Designing a minibinder against HisH

The starting design is a 68-residue minibinder with three helices, set against imidazole glycerol phosphate synthase subunit HisH from Pseudomonadota.

Target: MNIAIIDYGSGNIRSAFKALERARNDLNIIGSVQVVDKPKDVDQATHIILPGVGAFGDCIRALNNLEGMRDALDKAVIREGKPFLGICVGMQLLSKLGIEFGEHSGLGWLNSKVIPIEPTHPDMKIPHMGWNDITISKTHPIFEGISNGDHVYFVHSYHMSCKNKQDIIATVNYGFPVIAAVGKENIVGVQFHPEKSQAKGLKCLQNFIKWRP

Starting design: DPFADMSEPLRANFERLKERFPGQGDEIDRMAQLFNRFFFGDDDETDEEKDEAEEEFLDNPLTRHLAF

Here is the predicted structure of the unmutated complex.
């Protein structure tokens, strides 16, 4: 097993690496976790993780600046069906479009867009930040051993809006149902940070690396 | 470097905030330092110290203008 964490200059790479090494060791899986920034390393991977924190436009530009990486990801994920996990902005980048002072094209793997969280109450803080409980609306391997009401860590000011409701796996209540997880075939994304969500986040990562879509 | 763990996309977010709110540079640098502490903080910081940084960050009225 060769787990590749894409380093395009975004995300908590250190925490993601430590969490995935812990998940691999807890499962007694032989292999490696590697932080990578080149297409050939994606070609050699069995599992792909795209982390991210920051603005959609900045993150997609940073990803596009890795020469050949978009093509390697399309090949590995869309053509070859390798399991892919997007974390926070990495989930958002699955969308066709991010709306942030204009429009930014994403990976376009999901029929979705990323838009600002609009406060529904005057006391509601933006960003949505801290521990909050999730509601799992669709059975998915990533949530095996995780129940409705389990808490995970969020930090975001934008959210995904899916045209295809079948892609929605979980939501979090923050004034309205905010998408917490999405999935389609070999692709899964989470809005929360499993690398910062302690035992339940570690369980999600274990479920991902066991996943053979 | 107080921004050693902060990615370029996140750093750009704070720099744009400084452009939108000239004269608030020191406040925005404090916001970035707090974010780094609670989100990227190392093992030397306690959970309580990270929680305090998180609360101060959220209490800043400029925080709602960050995009992420």

The binder's first helix lies against target Gly9, Ser10 and Asp58. Its second brings Phe39 to target Val53, Val155 and His193, its third covers target Met129, and its tail hydrogen-bonds to target Ser157 and Tyr158. All structures and binding changes here are computed predictions, unconfirmed by measurement.

1. Q: Binder Asp5 has no steady contact, while Pro9 rests on target Gly9, Ser10, Asp58 and Cys59. What follows from changing aspartate 5 to asparagine and proline 9 to alanine?

A: Predicted affinity holds level, so the starting design stays. Ala9 gains a backbone hydrogen bond to target Gly9 but leaves Cys59, perhaps an even trade.

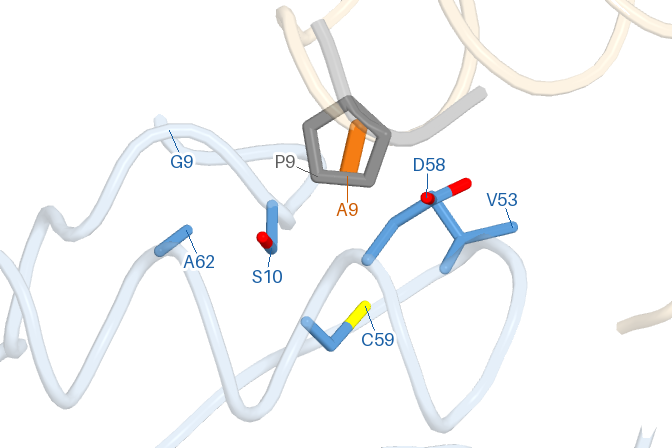
Proline 9 to alanine near target Gly9, Ser10 and Asp58, with the old side chain gray, the new orange and target residues blue. In every panel, a dashed line is a polar contact in that particular model; the text goes by what most predictions agree on, which may be fewer bonds.

2. Q: With binder Pro9 as before and Ala12 grazing target Asp58, how do proline 9 to threonine and alanine 12 to leucine fare?

A: Predicted affinity increases, and this mutant becomes the running best. Thr9 keeps proline's contacts with target Ser10, Asp58 and Cys59, and hydrogen-bonds to Ser10 and the backbones of Gly9 and Val53. Leu12 settles against target Asp58. Threonine's backbone NH and hydroxyl plausibly suit these polar loops, though either substitution may contribute.

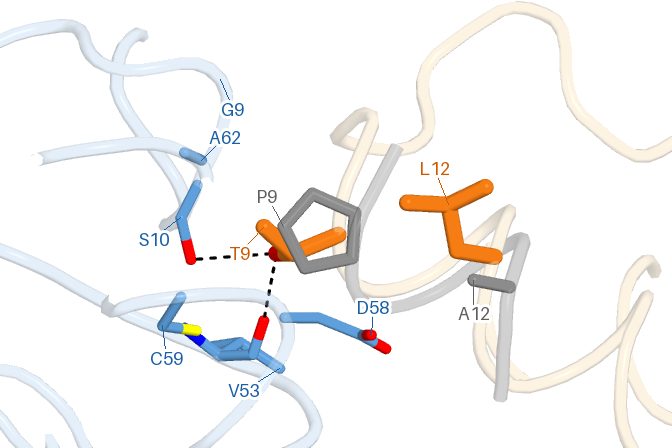
Proline 9 to threonine and alanine 12 to leucine, near target Ser10, Val53 and Asp58.

3. Q: Binder Leu10 touches target Val53, and Asp42 forms salt bridges with target Arg14 and Lys18. What about leucine 10 to arginine with aspartate 42 to isoleucine?

A: Predicted affinity decreases sharply, and both are dropped. Neither new residue holds a steady contact. Losing a hydrophobic contact and a complementary charge could each hurt.

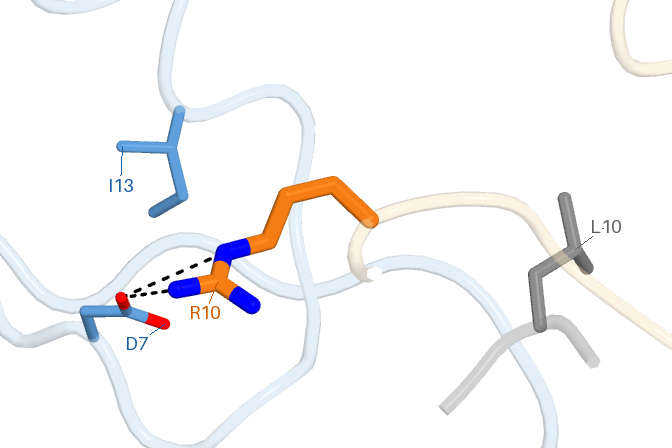
Leucine 10 to arginine near target Asp7 and Ile13, with the old binder laid onto the new pose.

4. Q: Binder Ser7 touches target Ser10, Glu8 meets target Gly9, and Phe68 nestles against target Pro127, Val155 and His156. What comes of serine 7 to histidine, glutamate 8 to asparagine and phenylalanine 68 to glutamine?

A: A large decrease in predicted affinity rules this mutant out. His7 reaches target Gly9 and Ile13, and Asn8 retains a backbone bond to Gly9. Gln68, however, abandons its site for target Glu100, suggesting that a polar side chain anchors the tail poorly.

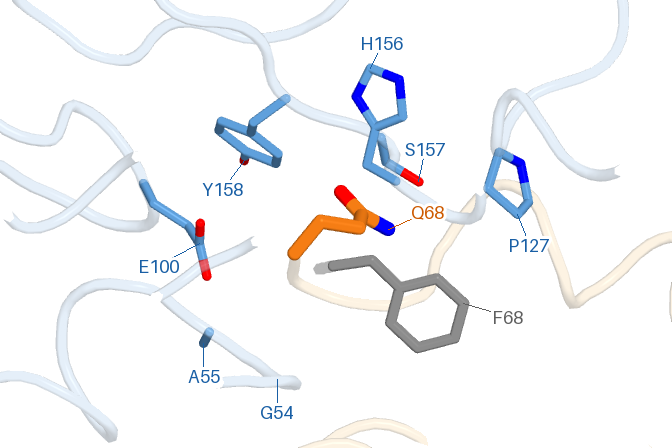
Phenylalanine 68 to glutamine, with target Glu100, Pro127 and His156.

5. Q: Binder Thr9 bonds to target Gly9, Ser10 and Val53, Leu58 lies on target Lys125, Pro127 and Met129, and Phe68 sits by target Pro127. What do threonine 9 to asparagine, leucine 58 to isoleucine and phenylalanine 68 to leucine do?

A: Predicted affinity barely moves, and the running best stands. Asn9 still bonds to target Gly9 and Ser10, Ile58 keeps the same neighbors, and Leu68 holds Pro127 and His156. Similar chemistry seems tolerated, although opposing effects could cancel.

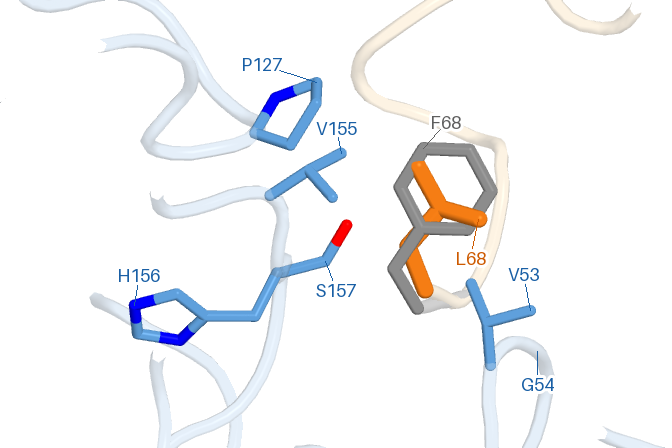
Phenylalanine 68 to leucine beside target Pro127, Val155 and His156.

6. Q: Binder Glu8 bonds through its backbone to target Gly9, while Phe40 touches target Asn12 and bonds to Arg14. Do glutamate 8 to arginine and phenylalanine 40 to tryptophan matter?

A: Predicted affinity is essentially unchanged, so neither is kept. Arg8 preserves the backbone bond, which may explain why reversing the charge is tolerated. Trp40 adds target Gly11 but loses the Arg14 bond.

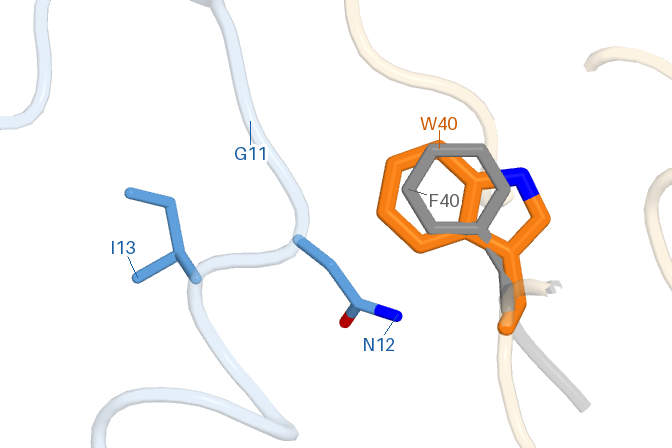
Phenylalanine 40 to tryptophan near target Gly11 and Asn12.

7. Q: Binder Ser7 and Thr9 both contact target Ser10. What happens with serine 7 to histidine and threonine 9 to leucine?

A: Predicted affinity decreases, and the pair is discarded. His7 only brushes target Gly9. Leu9 reaches target Ala62 but makes none of threonine's hydrogen bonds, and binder Glu8 loses its own. That lost network is a likely cause.

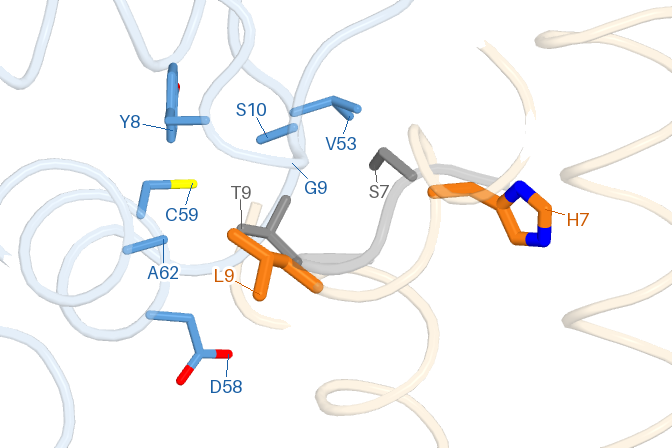
Threonine 9 to leucine and serine 7 to histidine, near target Gly9, Ser10 and Ala62.

8. Q: Binder Ser7 rests on target Ser10, and Arg20 skims target Phe101. How do serine 7 to asparagine and arginine 20 to tyrosine compare?

A: The running best remains, with predicted affinity about equal. Asn7 adds a hydrogen bond to the backbone of target Gly11, while Tyr20 finds no steady partner. An extra bond evidently need not bring a gain.

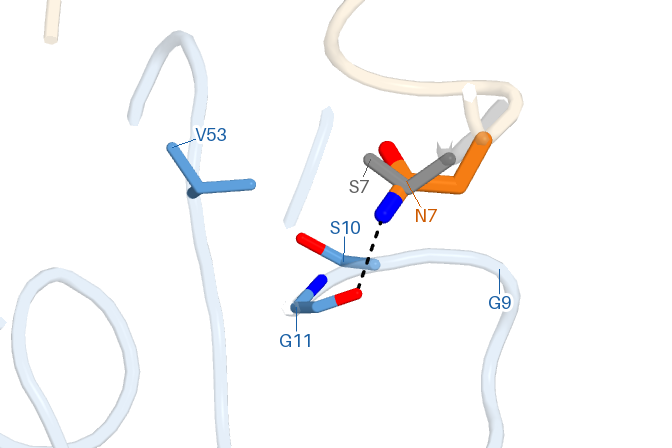
Serine 7 to asparagine beside target Gly9, Ser10 and Gly11.

9. Q: Binder Asn13 lightly touches target Gly54, Ala55 and Asp58, and Phe39 sits among target Asn12, Val53, Val155, His193 and Lys196. What results from asparagine 13 to alanine and phenylalanine 39 to tyrosine?

A: No clear shift in predicted affinity appears, and neither carries forward. Ala13 just grazes target Asp58. Tyr39 reproduces phenylalanine's contacts, so the shared ring is probably what counts.

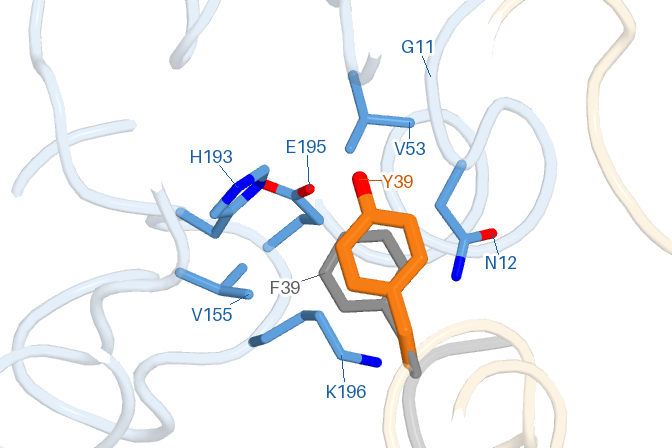
Phenylalanine 39 to tyrosine among target Val53, Val155, His193 and Lys196.

10. Q: Binder Thr9 bonds to target Gly9, Ser10 and Val53, while Glu54 touches target Met129 and hydrogen-bonds to Tyr153. Where do threonine 9 to proline and glutamate 54 to phenylalanine lead?

A: Predicted affinity decreases steeply, and the mutant is set aside. Pro9 cannot donate hydrogen bonds, and Phe54 lies on target Met129 and Gly130, away from Tyr153. Losing polar anchors on separate helices may compound the damage.

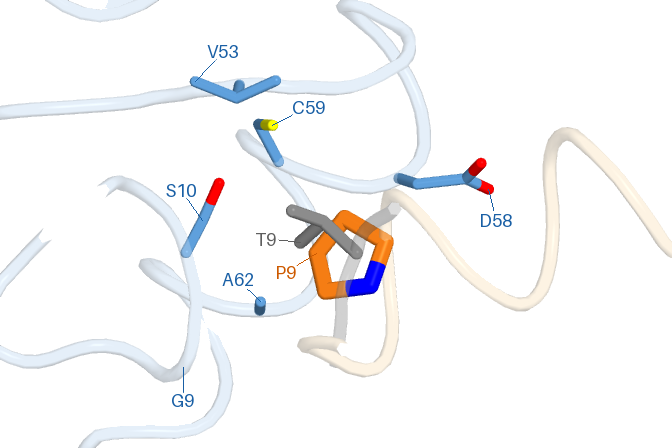
Threonine 9 to proline near target Gly9, Ser10 and Val53.

11. Q: Binder Asp5 can pair with target Arg14, Arg64 brushes target Ile126, and Phe68 rests on target Pro127, Val155 and His156. What about aspartate 5 to tyrosine, arginine 64 to isoleucine and phenylalanine 68 to asparagine?

A: Predicted affinity decreases, so none is retained. Tyr5 touches target Arg14 without a salt bridge, and Ile64 remains marginal. Asn68 moves toward target Gln92 and Glu100, and binder Leu66 and Ala67 lose backbone bonds. A polar last residue again appears to unsettle the tail.

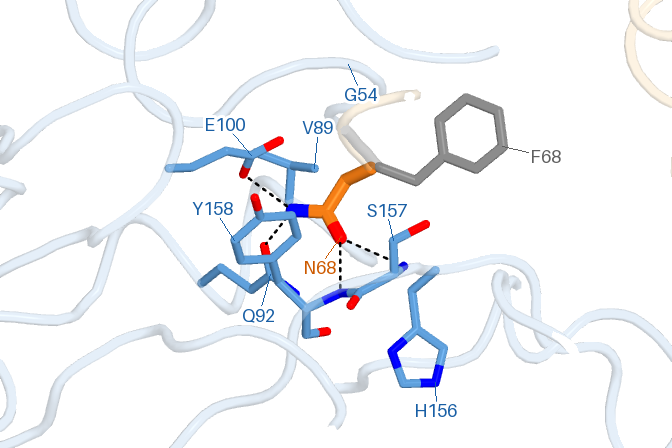
Phenylalanine 68 to asparagine, with target Val89, Gln92 and Glu100.

12. Q: Binder Thr63 grazes target Ile126 and Pro127, and Phe68 occupies its site by target His156. What do threonine 63 to alanine and phenylalanine 68 to leucine bring?

A: An increase in predicted affinity makes this the running best. Ala63 stays peripheral, while Leu68 contacts target Pro127 and His156 and bonds backbone to backbone with Ser157 and Tyr158. A smaller hydrophobic residue may seat the tail better, but Leu68 also appears in level mutant 5, so the credit is uncertain.

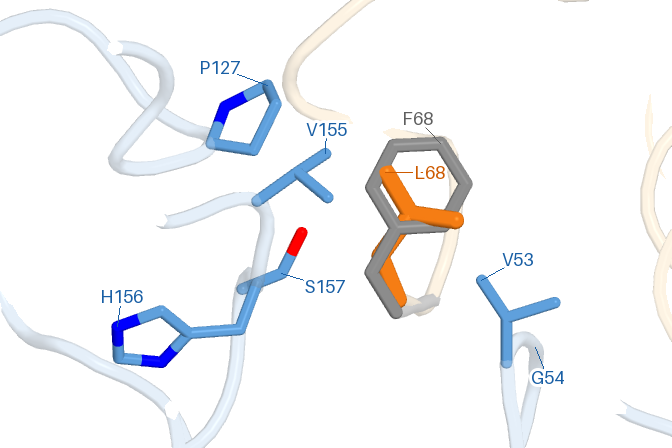
Phenylalanine 68 to leucine near target Pro127, His156 and Ser157.

13. Q: Binder Glu54 bonds to target Tyr153, and Ala67 touches target Ala55 and Glu100. How do glutamate 54 to methionine and alanine 67 to phenylalanine perform?

A: Predicted affinity decreases, leaving the running best in place. Phe67 reaches target Phe101 and Tyr158, but Met54 loses Tyr153. Both nonpolar replacements at binder position 54 accompany decreases, hinting that the hydrogen bond matters.

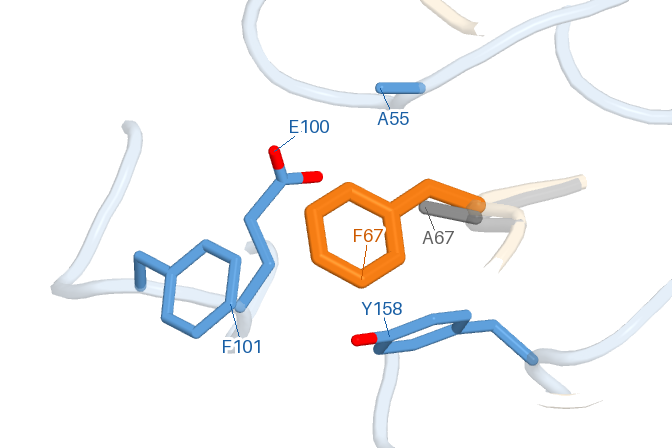
Alanine 67 to phenylalanine among target Ala55, Phe101 and Tyr158.

14. Q: Binder Leu10 now only skims target Val53 and Gly54, Glu45 has no steady partner, and Leu58 covers target Lys125, Pro127 and Met129. What follows from leucine 10 to methionine, glutamate 45 to valine and leucine 58 to isoleucine?

A: Predicted affinity increases, and all three enter the running best. Met10 sits more firmly on target Val53, Val45 has no steady contact, and Ile58 keeps the same neighbors. Flexible methionine may fit better, though these modest changes do not fully explain the gain.

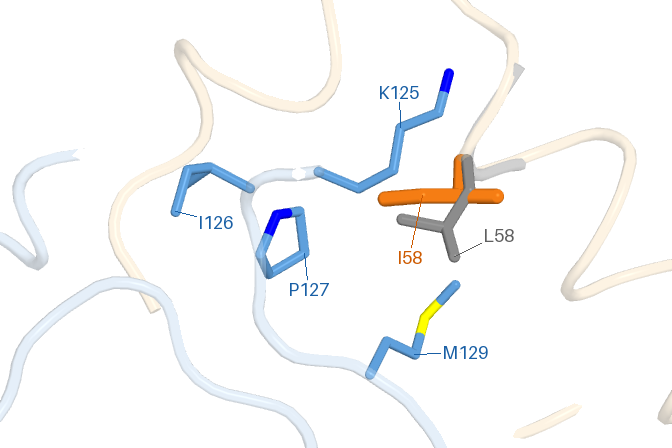
Leucine 58 to isoleucine against target Lys125, Pro127 and Met129.

15. Q: Binder Arg16 pairs with target Asp58 near the like-charged Arg61, and Ala67 bonds to the backbone of target Ala55. What comes of arginine 16 to histidine and alanine 67 to lysine?

A: Predicted affinity stays about the same, and neither is adopted. His16 hydrogen-bonds to target Asp58. Lys67 gains a salt bridge with target Glu100 but loses the Ala55 bond, so the exchanges may balance.

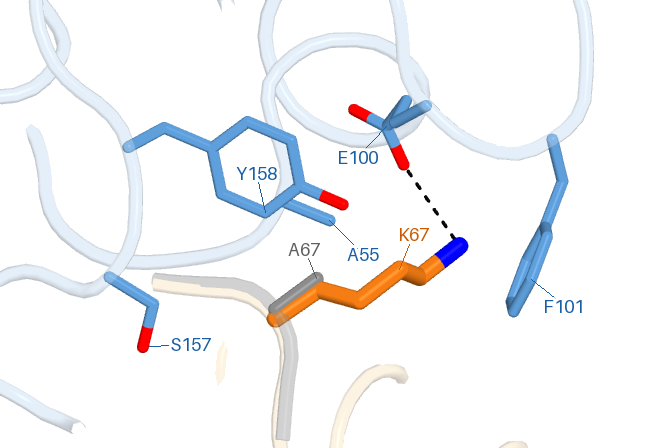
Alanine 67 to lysine near target Ala55, Glu100 and Phe101.

The overall best is mutant 14, carrying Thr9, Met10, Leu12, Val45, Ile58, Ala63 and Leu68. Its predicted affinity is far above the starting design's, and its modelled interface is confident.

Final design: DPFADMSETMRLNFERLKERFPGQGDEIDRMAQLFNRFFFGDDDVTDEEKDEAEEEFIDNPLARHLAL

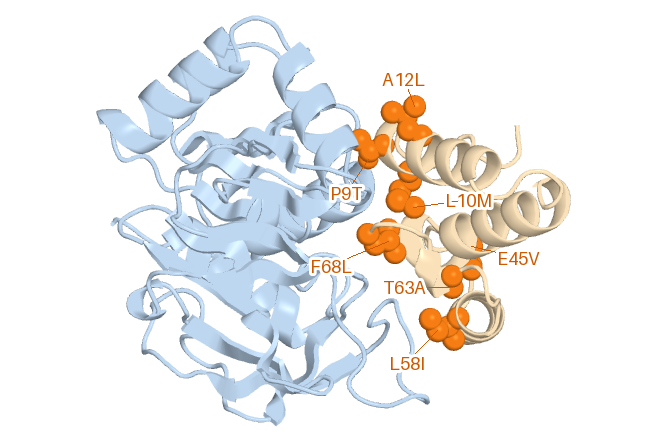
The final complex, with the target pale blue, the binder pale orange and side chains that differ from the start as orange spheres.

The predictions favor a small hydrogen-bonding residue at binder position 9, facing target Ser10, and an aromatic ring at 39, by target Val155 and His193. They favor hydrophobic side chains at 10 against target Val53, at 58 over target Met129, and at 68 beside target Pro127 and His156. Binder Asp42 and Glu54 seem worth keeping for target Arg14 and Tyr153. Substitutions to avoid, though each is seen only in combination, are histidine at 7, leucine or proline at 9, arginine at 10, nonpolar residues at 42 or 54, and polar amides at 68.